# Reading a nanobody interface through its substitutions

The target is a DUF357 domain-containing protein from Archaea, possibly just one domain of it: MKLTEELNNEIEKHSIMMDKVFKNIRLLMKEKGFTEFYELALSYYKDSIHFRTKNMLVQSFEALIISWAYIDAGLKLDILELTDDSLKKYFTIE

The starting binder is a nanobody, numbered sequentially along its chain, as is the target: QVQLQESGGGLVQPGGSLRLSCAASGTSTLDGLMGWYRQAPGKERELVASIFSLDTTAYAESVEGRFTISRDNVKNTLYLQMNSLKPEDTAMYYCRDYTRDSWGQGTQVTVSS

Modelled complex:
Amino acid sequence: MKLTEELNNEIEKHSIMMDKVFKNIRLLMKEKGFTEFYELALSYYKDSIHFRTKNMLVQSFEALIISWAYIDAGLKLDILELTDDSLKKYFTIE
Amino acid sequence: QVQLQESGGGLVQPGGSLRLSCAASGTSTLDGLMGWYRQAPGKERELVASIFSLDTTAYAESVEGRFTISRDNVKNTLYLQMNSLKPEDTAMYYCRDYTRDSWGQGTQVTVSS
């Protein structure tokens, strides 16, 4: 009960954050190998919403973290750019 | 603050259809992560449909293929189109705006012969 509630809360917090990220992100490098950072991040985020809606909480959280990691790597490599500076605090690029 | 108000519930026969609406007030747009929940008497509230900022949607297994979530940001309205309704869909339906941690008051859907 309490563990399930904690997992739901973490999934919600990360989902809200990642939803804001996808509204405020720009792909700087558009060659095929570079677009995967955005495309895979988005795919994992979609998977996380799918898993959460099917009450598959562990899989949802896993997918959220993978999605976050692709964005973080893309930001570090200047493949991606955040268009809202307030979101930088959620990533390791500072 | 955003106020959410559901409408469109009612009594419907099995196999029928309803479209629920969730209206938002103020200057806010419904362009973020939102969902529809339902709660039947004696049961826990469950998430049945989700939509996020790029209009990707997801559905609970029990409603997939029958329900469609959508939104109209000009009207600040979230929708749930419910087709092929079954008695087990009987519940109070709530919309939620996750970003603002806001819930609607709910609208009752009753599927009965």
């Amino acid at each position: 009960m309490k563990l399930t509630e904690e997992l739901n809360n973490e999934i919600e917090k990360h989902s809200i954050m990642m939803d804001k990220v996808f509204k405020n992100i720009r792909l700087l490098m558009k060659e095929k190998g570079f677009t995967e950072f955005y495309e895979l991040a988005l795919s994992y985020y979609k998977d996380s919403i799918h898993f959460r809606t099917k009450n598959m909480l562990v899989q949802s959280f896993e997918a959220l973290i993978i999605s976050w990691a692709y964005i973080d790597a893309g930001l570090k490599l200047d493949i991606l750019e955040l268009t809202d500076d307030s979101l930088k605090k959620y990533f390791t690029i500072e | 603050q955003v106020q959410l108000q559901e409408s469109g519930g009612g009594l419907v026969q099995p196999g029928g259809s309803l479209r629920l609406s969730c209206a938002a007030s103020g200057t806010s747009t419904l362009d973020g992560l939102m969902g529809w929940y339902r709660q039947a008497p004696g049961k826990e509230r469950e998430l049945v449909a989700s939509i996020f900022s790029l209009d990707t949607t997801a559905y609970a297994e029990s409603v997939e293929g029958r329900f469609t979530i959508s939104r109209d940001n000009v009207k600040n309205t979230l929708y749930l189109q419910m087709n092929s309704l079954k008695p087990e869909d009987t519940a109070m339906y709530y919309c939620r705006d996750y970003t603002r941690d806001s819930w609607g008051q709910g609208t009752q859907v009753t599927v009965s012969s």

All structures and effects here are computed, not measured, and come from comparing predicted interfaces.

## Trial 1: Leu54→Phe and Thr57→Ala

In the binder's CDR2 loop, Leu54 rests on target Leu42, while Thr57 has no steady partner. What do these substitutions do to the predicted strength of the complex?

They strengthen it, and this design becomes the reference, the best so far. Phe54 still packs on Leu42, and Ala57 grazes target His50. Binder Asp31 trades its salt bridge to target Lys23 for a backbone hydrogen bond, and binder Leu33 loses its contacts with target Asp19. A broader hydrophobic surface against Leu42 may explain the gain, but neither substitution is tested alone.

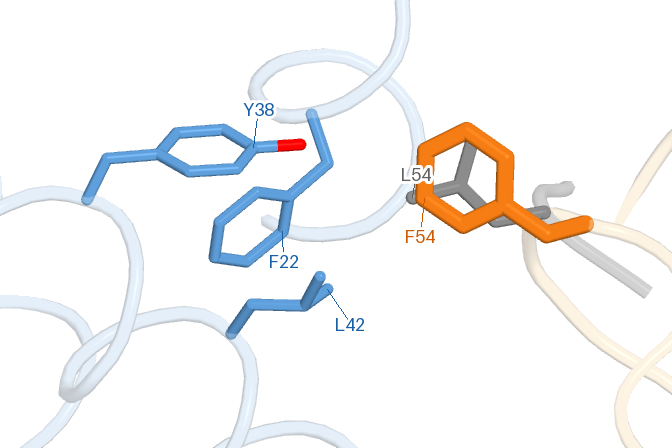
Leu54→Phe beside target Phe22, Tyr38 and Leu42, with the old side chain gray, the new one orange and target residues blue. Dashes in these pictures mark polar contacts in a single prediction; the text counts only contacts that most of the models share.

## Trial 2: Leu33→Phe and Ala57→Phe

Binder Leu33, in CDR1, packs on target Ser15, and Ala57 just reaches target His50. Does placing phenylalanine at both compromise predicted binding relative to the reference?

Yes, severely. No reliable binding pose emerges, so there are no new contacts to inspect. Either ring may be too bulky for its site.

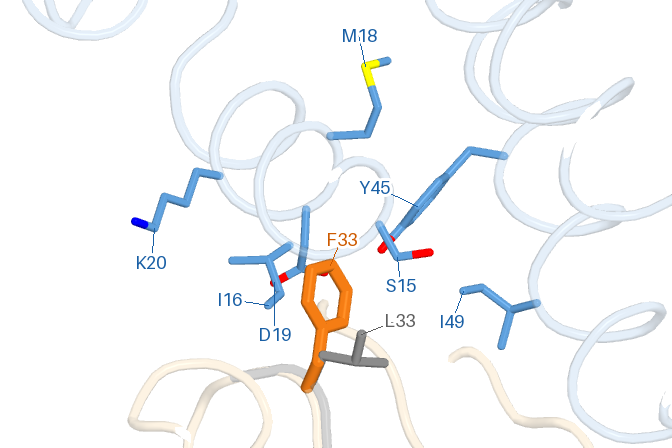
Leu33→Phe laid onto the earlier pose, near target Ser15, Asp19 and Tyr45.

## Trial 3: Thr99→Tyr

Thr99, in the binder's CDR3, only brushes target Ile16 and Lys20. Suppose someone swaps in tyrosine. Would that be an upgrade for predicted binding?

Yes, an upgrade, and the new reference. Tyr99 packs on target Ile16, Asp19 and Lys20 and hydrogen-bonds to Asp19. Tyrosine probably suits this mixed patch because its ring covers nonpolar carbon while its hydroxyl can partner a carboxylate.

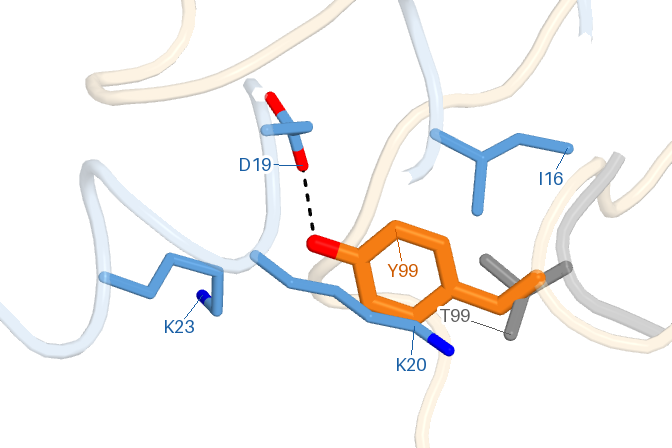
Thr99→Tyr with target Ile16, Asp19, Lys20 and Lys23.

## Trial 4: Phe52→Asn

Binder Phe52, in CDR2, lies against target Tyr45, Lys46 and Ile49. How would you describe the impact of asparagine here on predicted binding?

Strongly negative, most likely, and the complex can no longer be modelled with confidence. These target residues offer a largely nonpolar surface, including the lysine's carbon chain, which a small polar amide presumably covers poorly.

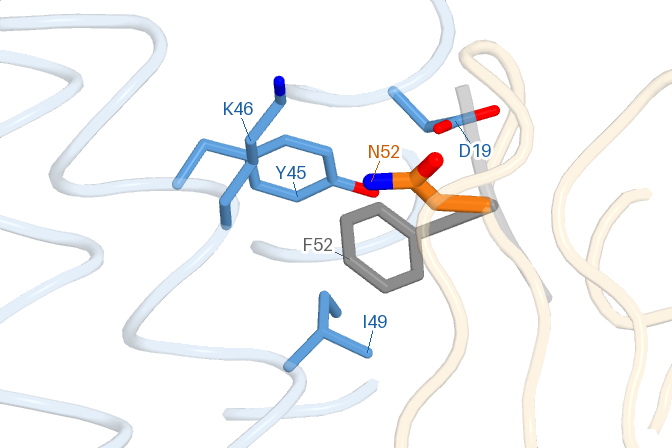
Phe52→Asn laid onto the earlier pose, beside target Tyr45, Lys46 and Ile49.

## Trial 5: Asp31→Thr and Leu33→Tyr

In CDR1, binder Asp31 makes a backbone hydrogen bond with target Lys23, and Leu33 sits on target Ser15. What does this pair do to the modelled strength of the complex?

It weakens it greatly, leaving no dependable pose. Both aromatics tried at position 33 accompany large losses, which suggests limited room, though each comes with a second substitution.

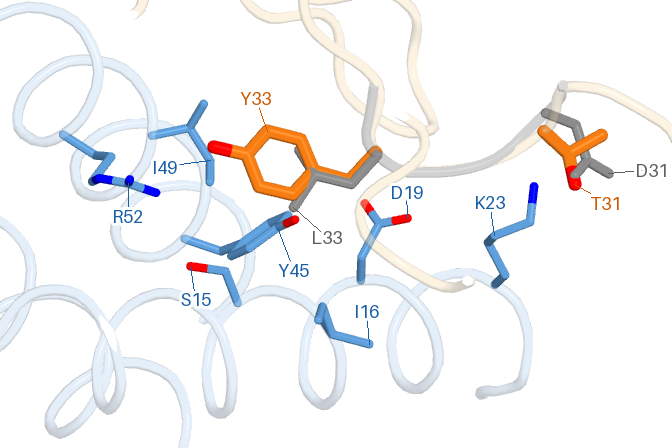
Asp31→Thr and Leu33→Tyr laid onto the earlier pose, near target Ser15, Asp19 and Lys23.

## Trial 6: Gly32→Tyr and Thr56→Ala

Binder Gly32, in CDR1, grazes target Asp19, while Thr56, in CDR2, lightly touches target Lys46 and His50. Do these substitutions compromise expected binding?

Yes, badly, and the binder's placement becomes uncertain. Such light contacts do not explain the loss. Glycine may permit a loop shape that tyrosine cannot easily adopt.

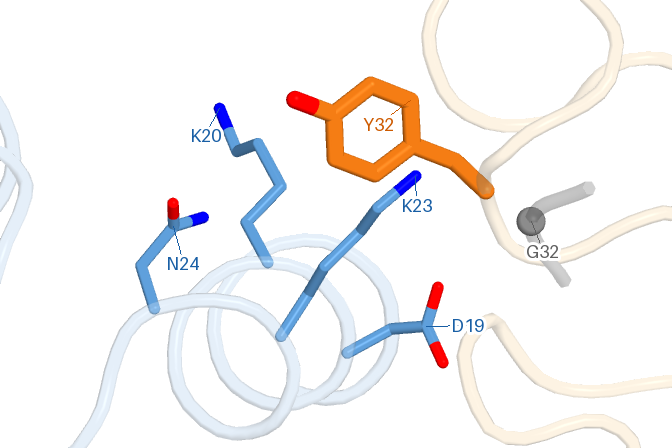
Gly32→Tyr near target Asp19, Lys20 and Lys23.

## Trial 7: Ser53→Asn and Tyr98→Trp

Binder Ser53, in CDR2, hydrogen-bonds to target Asp19 through both backbone and side chain. Tyr98, in CDR3, packs on target Glu12 and Ile16. Suppose both are swapped. Would predicted binding get an upgrade?

No, a steep downgrade, with no trustworthy pose. Both replacements are larger, so crowding at either site is plausible.

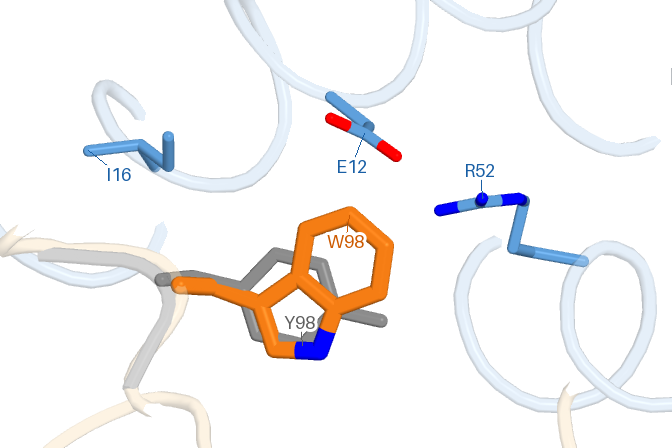
Tyr98→Trp laid onto the earlier pose, with target Glu12, Ile16 and Arg52.

## Trial 8: Asp31→Glu and Phe54→Tyr

Binder Asp31 has its backbone bond with target Lys23, and Phe54 leans on target Leu42. How would you describe the impact of these conservative substitutions on modelled binding?

Very negative, most likely, and no pose is convincing. The added hydroxyl may be unwelcome beside a leucine, or the longer acid may disturb CDR1. Chemical similarity is no guarantee of a similar fit.

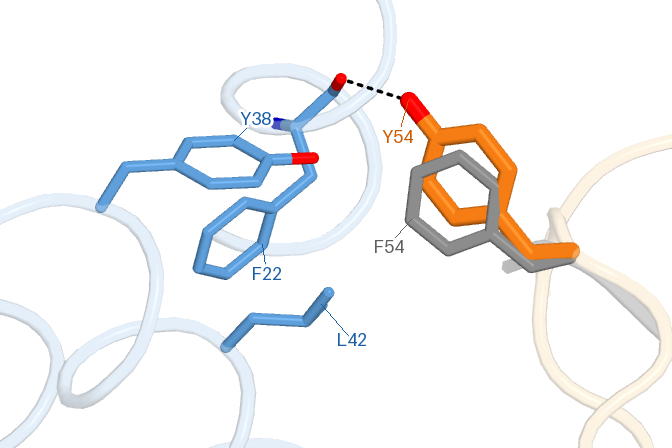
Phe54→Tyr with target Phe22, Tyr38 and Leu42.

## Trial 9: Gly32→Asp and Tyr59→Phe

Binder Gly32 skims target Asp19, and Tyr59, in CDR2, forms a backbone hydrogen bond with target Lys54. What happens to the predicted strength of the complex with this pair?

It drops sharply, and the pose is unresolved. Phenylalanine could in principle keep a backbone bond, so suspicion falls on the new aspartate, which may repel Asp19 or strain the loop.

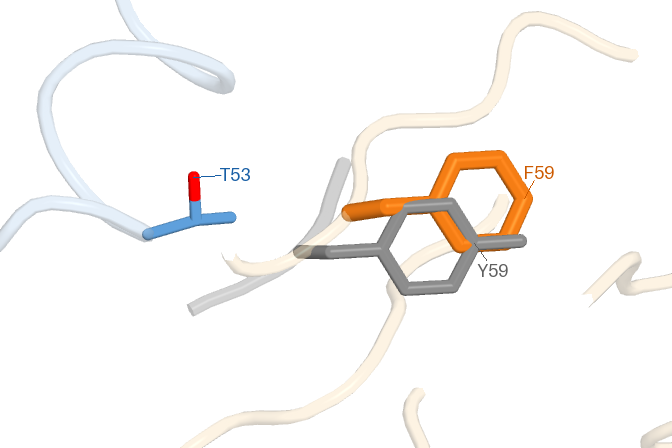
Tyr59→Phe near target Thr53.

## Trial 10: Ser53→Thr and Tyr99→Gly

Binder Ser53 and Tyr99 both hydrogen-bond to target Asp19, and Tyr99 also covers target Ile16 and Lys20. Does replacing them compromise predicted binding?

Yes, it does. Binder Thr53 preserves the serine's bonds, but Gly99 retains only a faint contact with Ile16. Losing the tyrosine is the likelier cause, consistent with its benefit in trial 3.

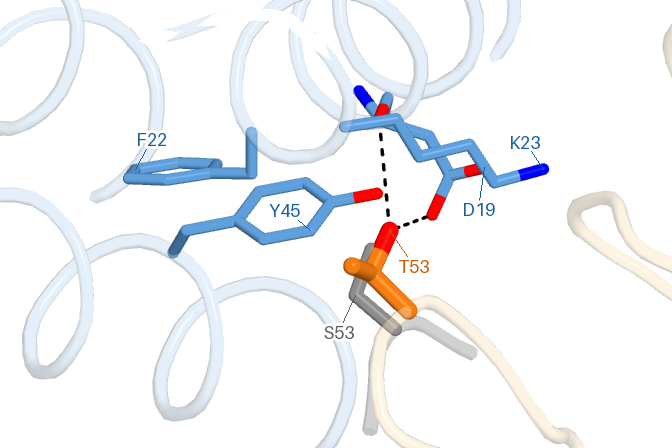
Ser53→Thr with target Asp19, Phe22, Lys23 and Tyr45.

## Trial 11: Asp31→His and Tyr99→Asn

Binder Asp31 meets target Lys23 through a backbone bond, while Tyr99 spans target Ile16, Asp19 and Lys20. Suppose someone makes these swaps. Is that an expected upgrade for binding?

No, a major downgrade, without a credible pose. Asparagine can hydrogen-bond but probably lacks tyrosine's reach and packing surface. Removing the negative charge near Lys23 may also contribute.

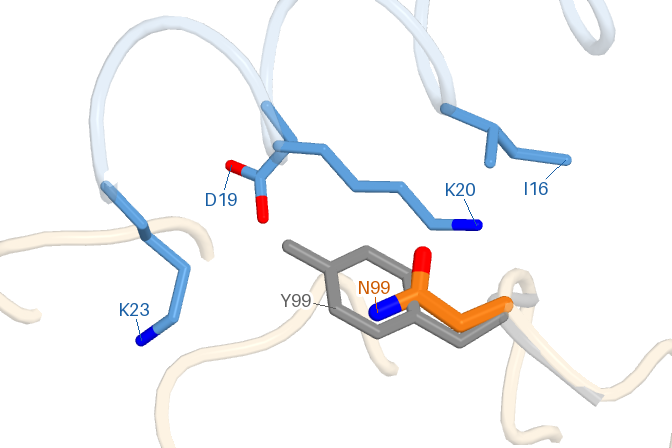
Tyr99→Asn laid onto the earlier pose, beside target Ile16, Asp19 and Lys20.

## Trial 12: Ser50→Tyr and Tyr59→His

In CDR2, binder Ser50 hydrogen-bonds to target Thr53, and Tyr59 makes its backbone bond with target Lys54. How would you describe this pair's impact on predicted binding?

Heavily negative, most likely, and the binder has no well-defined placement. A tyrosine may not fit where a serine approaches the target so closely, although the histidine could share responsibility.

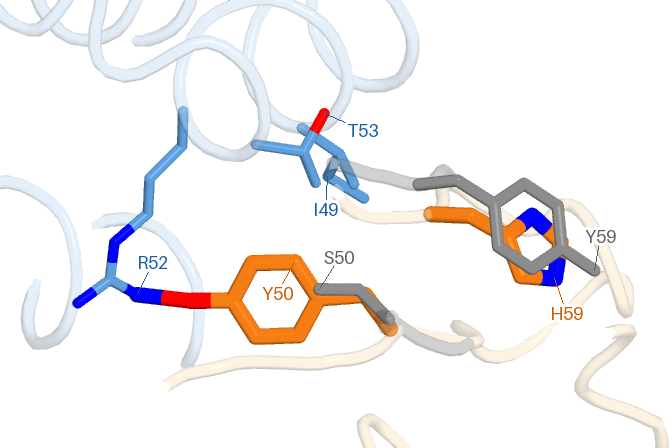
Ser50→Tyr and Tyr59→His near target Ile49, Arg52 and Thr53.

## Trial 13: Ser53→Ala and Thr56→Asp

Binder Ser53 holds target Asp19 by backbone and side chain, and Thr56 only brushes target Lys46 and His50. What do these substitutions do to the computed strength of the complex?

They strengthen it, and both enter the reference. Asp56 packs on Lys46 and forms a salt bridge with it. Ala53 keeps only the backbone bond to Asp19, and binder Phe52 stops packing on target Tyr45. The new charge pair plausibly drives the gain, though it is not isolated. The serine hydroxyl appears dispensable here.

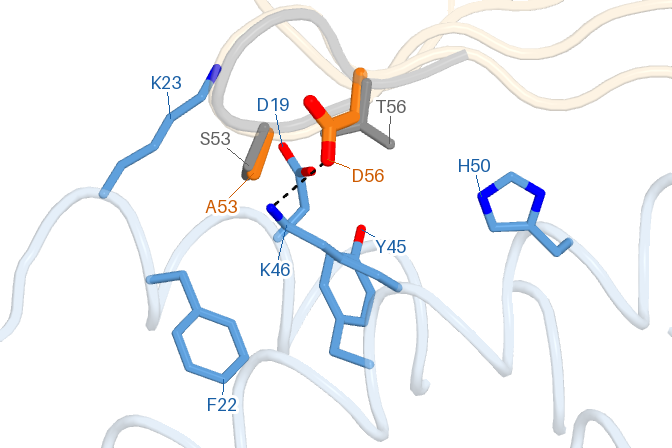
Ser53→Ala and Thr56→Asp with target Asp19, Tyr45, Lys46 and His50.

## Trial 14: Phe52→Asn and Asp56→Thr

Binder Phe52 now packs on target Lys46 and Ile49, and Asp56 pairs with that same lysine. Do these substitutions compromise modelled binding?

Yes, drastically, and no reliable pose remains. They remove both the ring and the charge that engage Lys46. Phe52→Asn alone causes a large loss in trial 4, so it may be sufficient here.

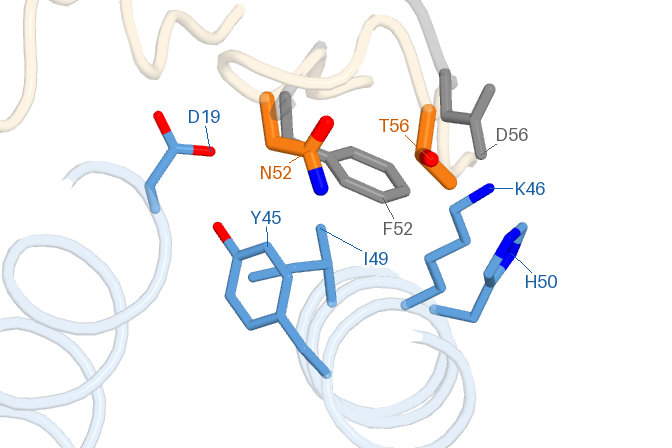
Phe52→Asn and Asp56→Thr laid onto the earlier pose, near target Lys46, Ile49 and His50.

## Trial 15: Ala58→Gly

Binder Ala58, in CDR2, nestles against target Ile49, His50 and Thr53. Suppose its methyl group is removed. Would that upgrade predicted binding?

No, it is a large downgrade. Gly58 loses Ile49 and only grazes His50 and Thr53. Binder Phe52 gains packing on His50, and Ala57 a backbone hydrogen bond to it, but these do not compensate. The methyl probably fills a small hollow, and glycine may also loosen the backbone.

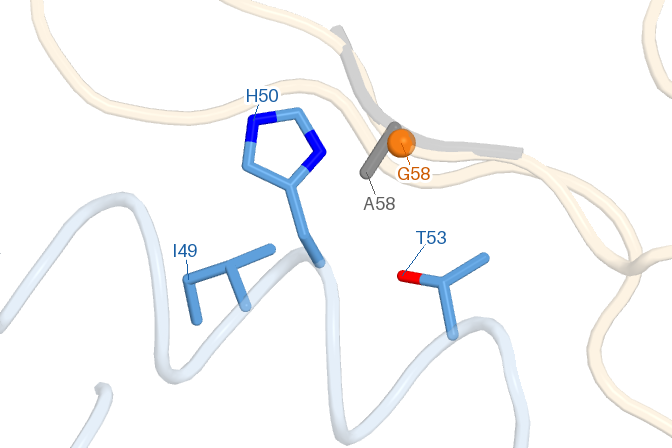
Ala58→Gly with target Ile49, His50 and Thr53.

## Trial 16: Phe52→Asn and Ala58→Gly

Binder Phe52 rests on target Lys46 and Ile49, and Ala58 on target Ile49, His50 and Thr53. How would you describe the combined impact on expected binding?

Strongly negative, most likely, with the pose left in doubt. Each substitution is costly alone, and together they presumably leave Ile49 poorly covered.

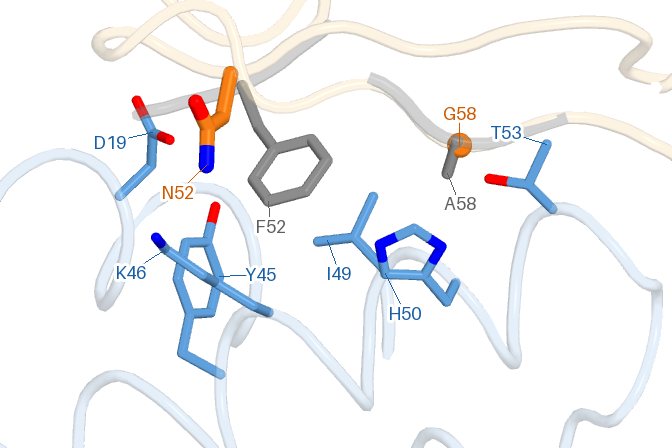
Phe52→Asn and Ala58→Gly laid onto the earlier pose, around target Lys46, Ile49 and Thr53.

## Trial 17: Gly32→Ser and Ala58→Gly

Binder Gly32 lightly touches target Asp19 and Lys23, while Ala58 packs on target Ile49, His50 and Thr53. What does this pair do to the predicted strength of the complex?

It weakens it greatly. Ser32 makes the same faint contacts as glycine, and Gly58 again merely skims His50 and Thr53. Binder Phe52 regains target Tyr45, and Tyr99 adds a hydrogen bond to Lys23. The missing methyl could account for the loss, so this says little against serine.

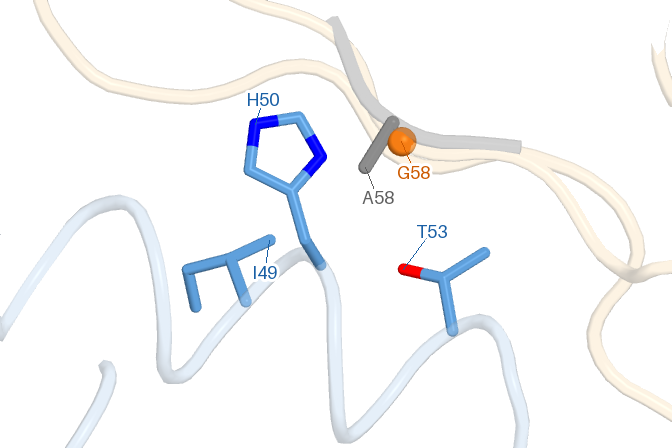
Ala58→Gly beside target Ile49, His50 and Thr53.

## Trial 18: Gly32→Arg and Ala58→Gly

Again, binder Gly32 brushes target Asp19 and Lys23, and Ala58 sits against target Ile49, His50 and Thr53. Does this combination compromise predicted binding?

Yes, severely, and no pose can be trusted. Ala58→Gly is already costly. Because a pose survives with glycine or serine at position 32, arginine may add trouble through its bulk or its charge near Lys23.

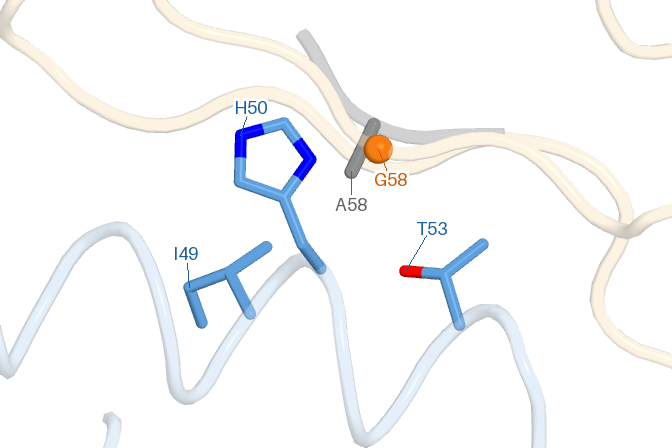
Ala58→Gly against target Ile49, His50 and Thr53.

## What this target wants from a binder

The best design comes from trial 13 and carries Ser53→Ala, Leu54→Phe, Thr56→Asp, Thr57→Ala and Thr99→Tyr. Its interface is confidently modelled, and it is predicted to bind far better than the starting nanobody.

Its sequence is: QVQLQESGGGLVQPGGSLRLSCAASGTSTLDGLMGWYRQAPGKERELVASIFAFDDAAYAESVEGRFTISRDNVKNTLYLQMNSLKPEDTAMYYCRDYYRDSWGQGTQVTVSS

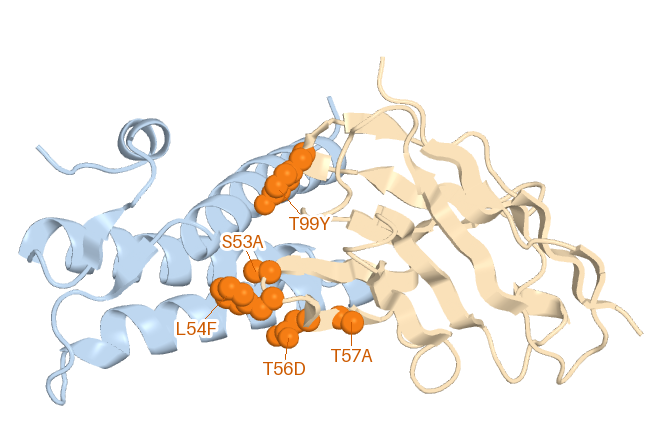
The final complex, with the target pale blue, the binder pale orange and side chains that differ from the start as orange spheres.

The predictions favor close nonpolar packing on the target's helices, supported by well-placed polar groups. The clearest evidence is for an aromatic ring at binder position 52 on target Lys46 and Ile49, alanine's methyl at 58 against Ile49, His50 and Thr53, and tyrosine at 99 across Ile16, Asp19 and Lys20. Paired substitutions also support phenylalanine at 54 on target Leu42 and an acid at 56 facing Lys46. At binder position 53, alanine suffices to keep the backbone bond to Asp19.

Other contacts persist without being tested individually. Binder Arg96 and Glu64 form salt bridges with target Glu12 and Lys54, although Arg96 also lies near the like-charged target Arg52. Binder Tyr98 packs on target Glu12, Ile16 and Arg52 and hydrogen-bonds to that arginine, while framework Leu47 rests on target Arg52 and Thr53. Binder Leu33 packs on target Ser15, Ser50 bonds to target Thr53, and Asp31 and Tyr59 make backbone bonds with target Lys23 and Lys54.

The predictions argue against shrinking binder residues 52, 58 or 99. More tentatively, since the evidence comes from pairs, they discourage replacing Asp31 or Tyr59, adding a hydroxyl to Phe54, or introducing bulk at binder positions 32, 33, 50, 53, 57 and 98.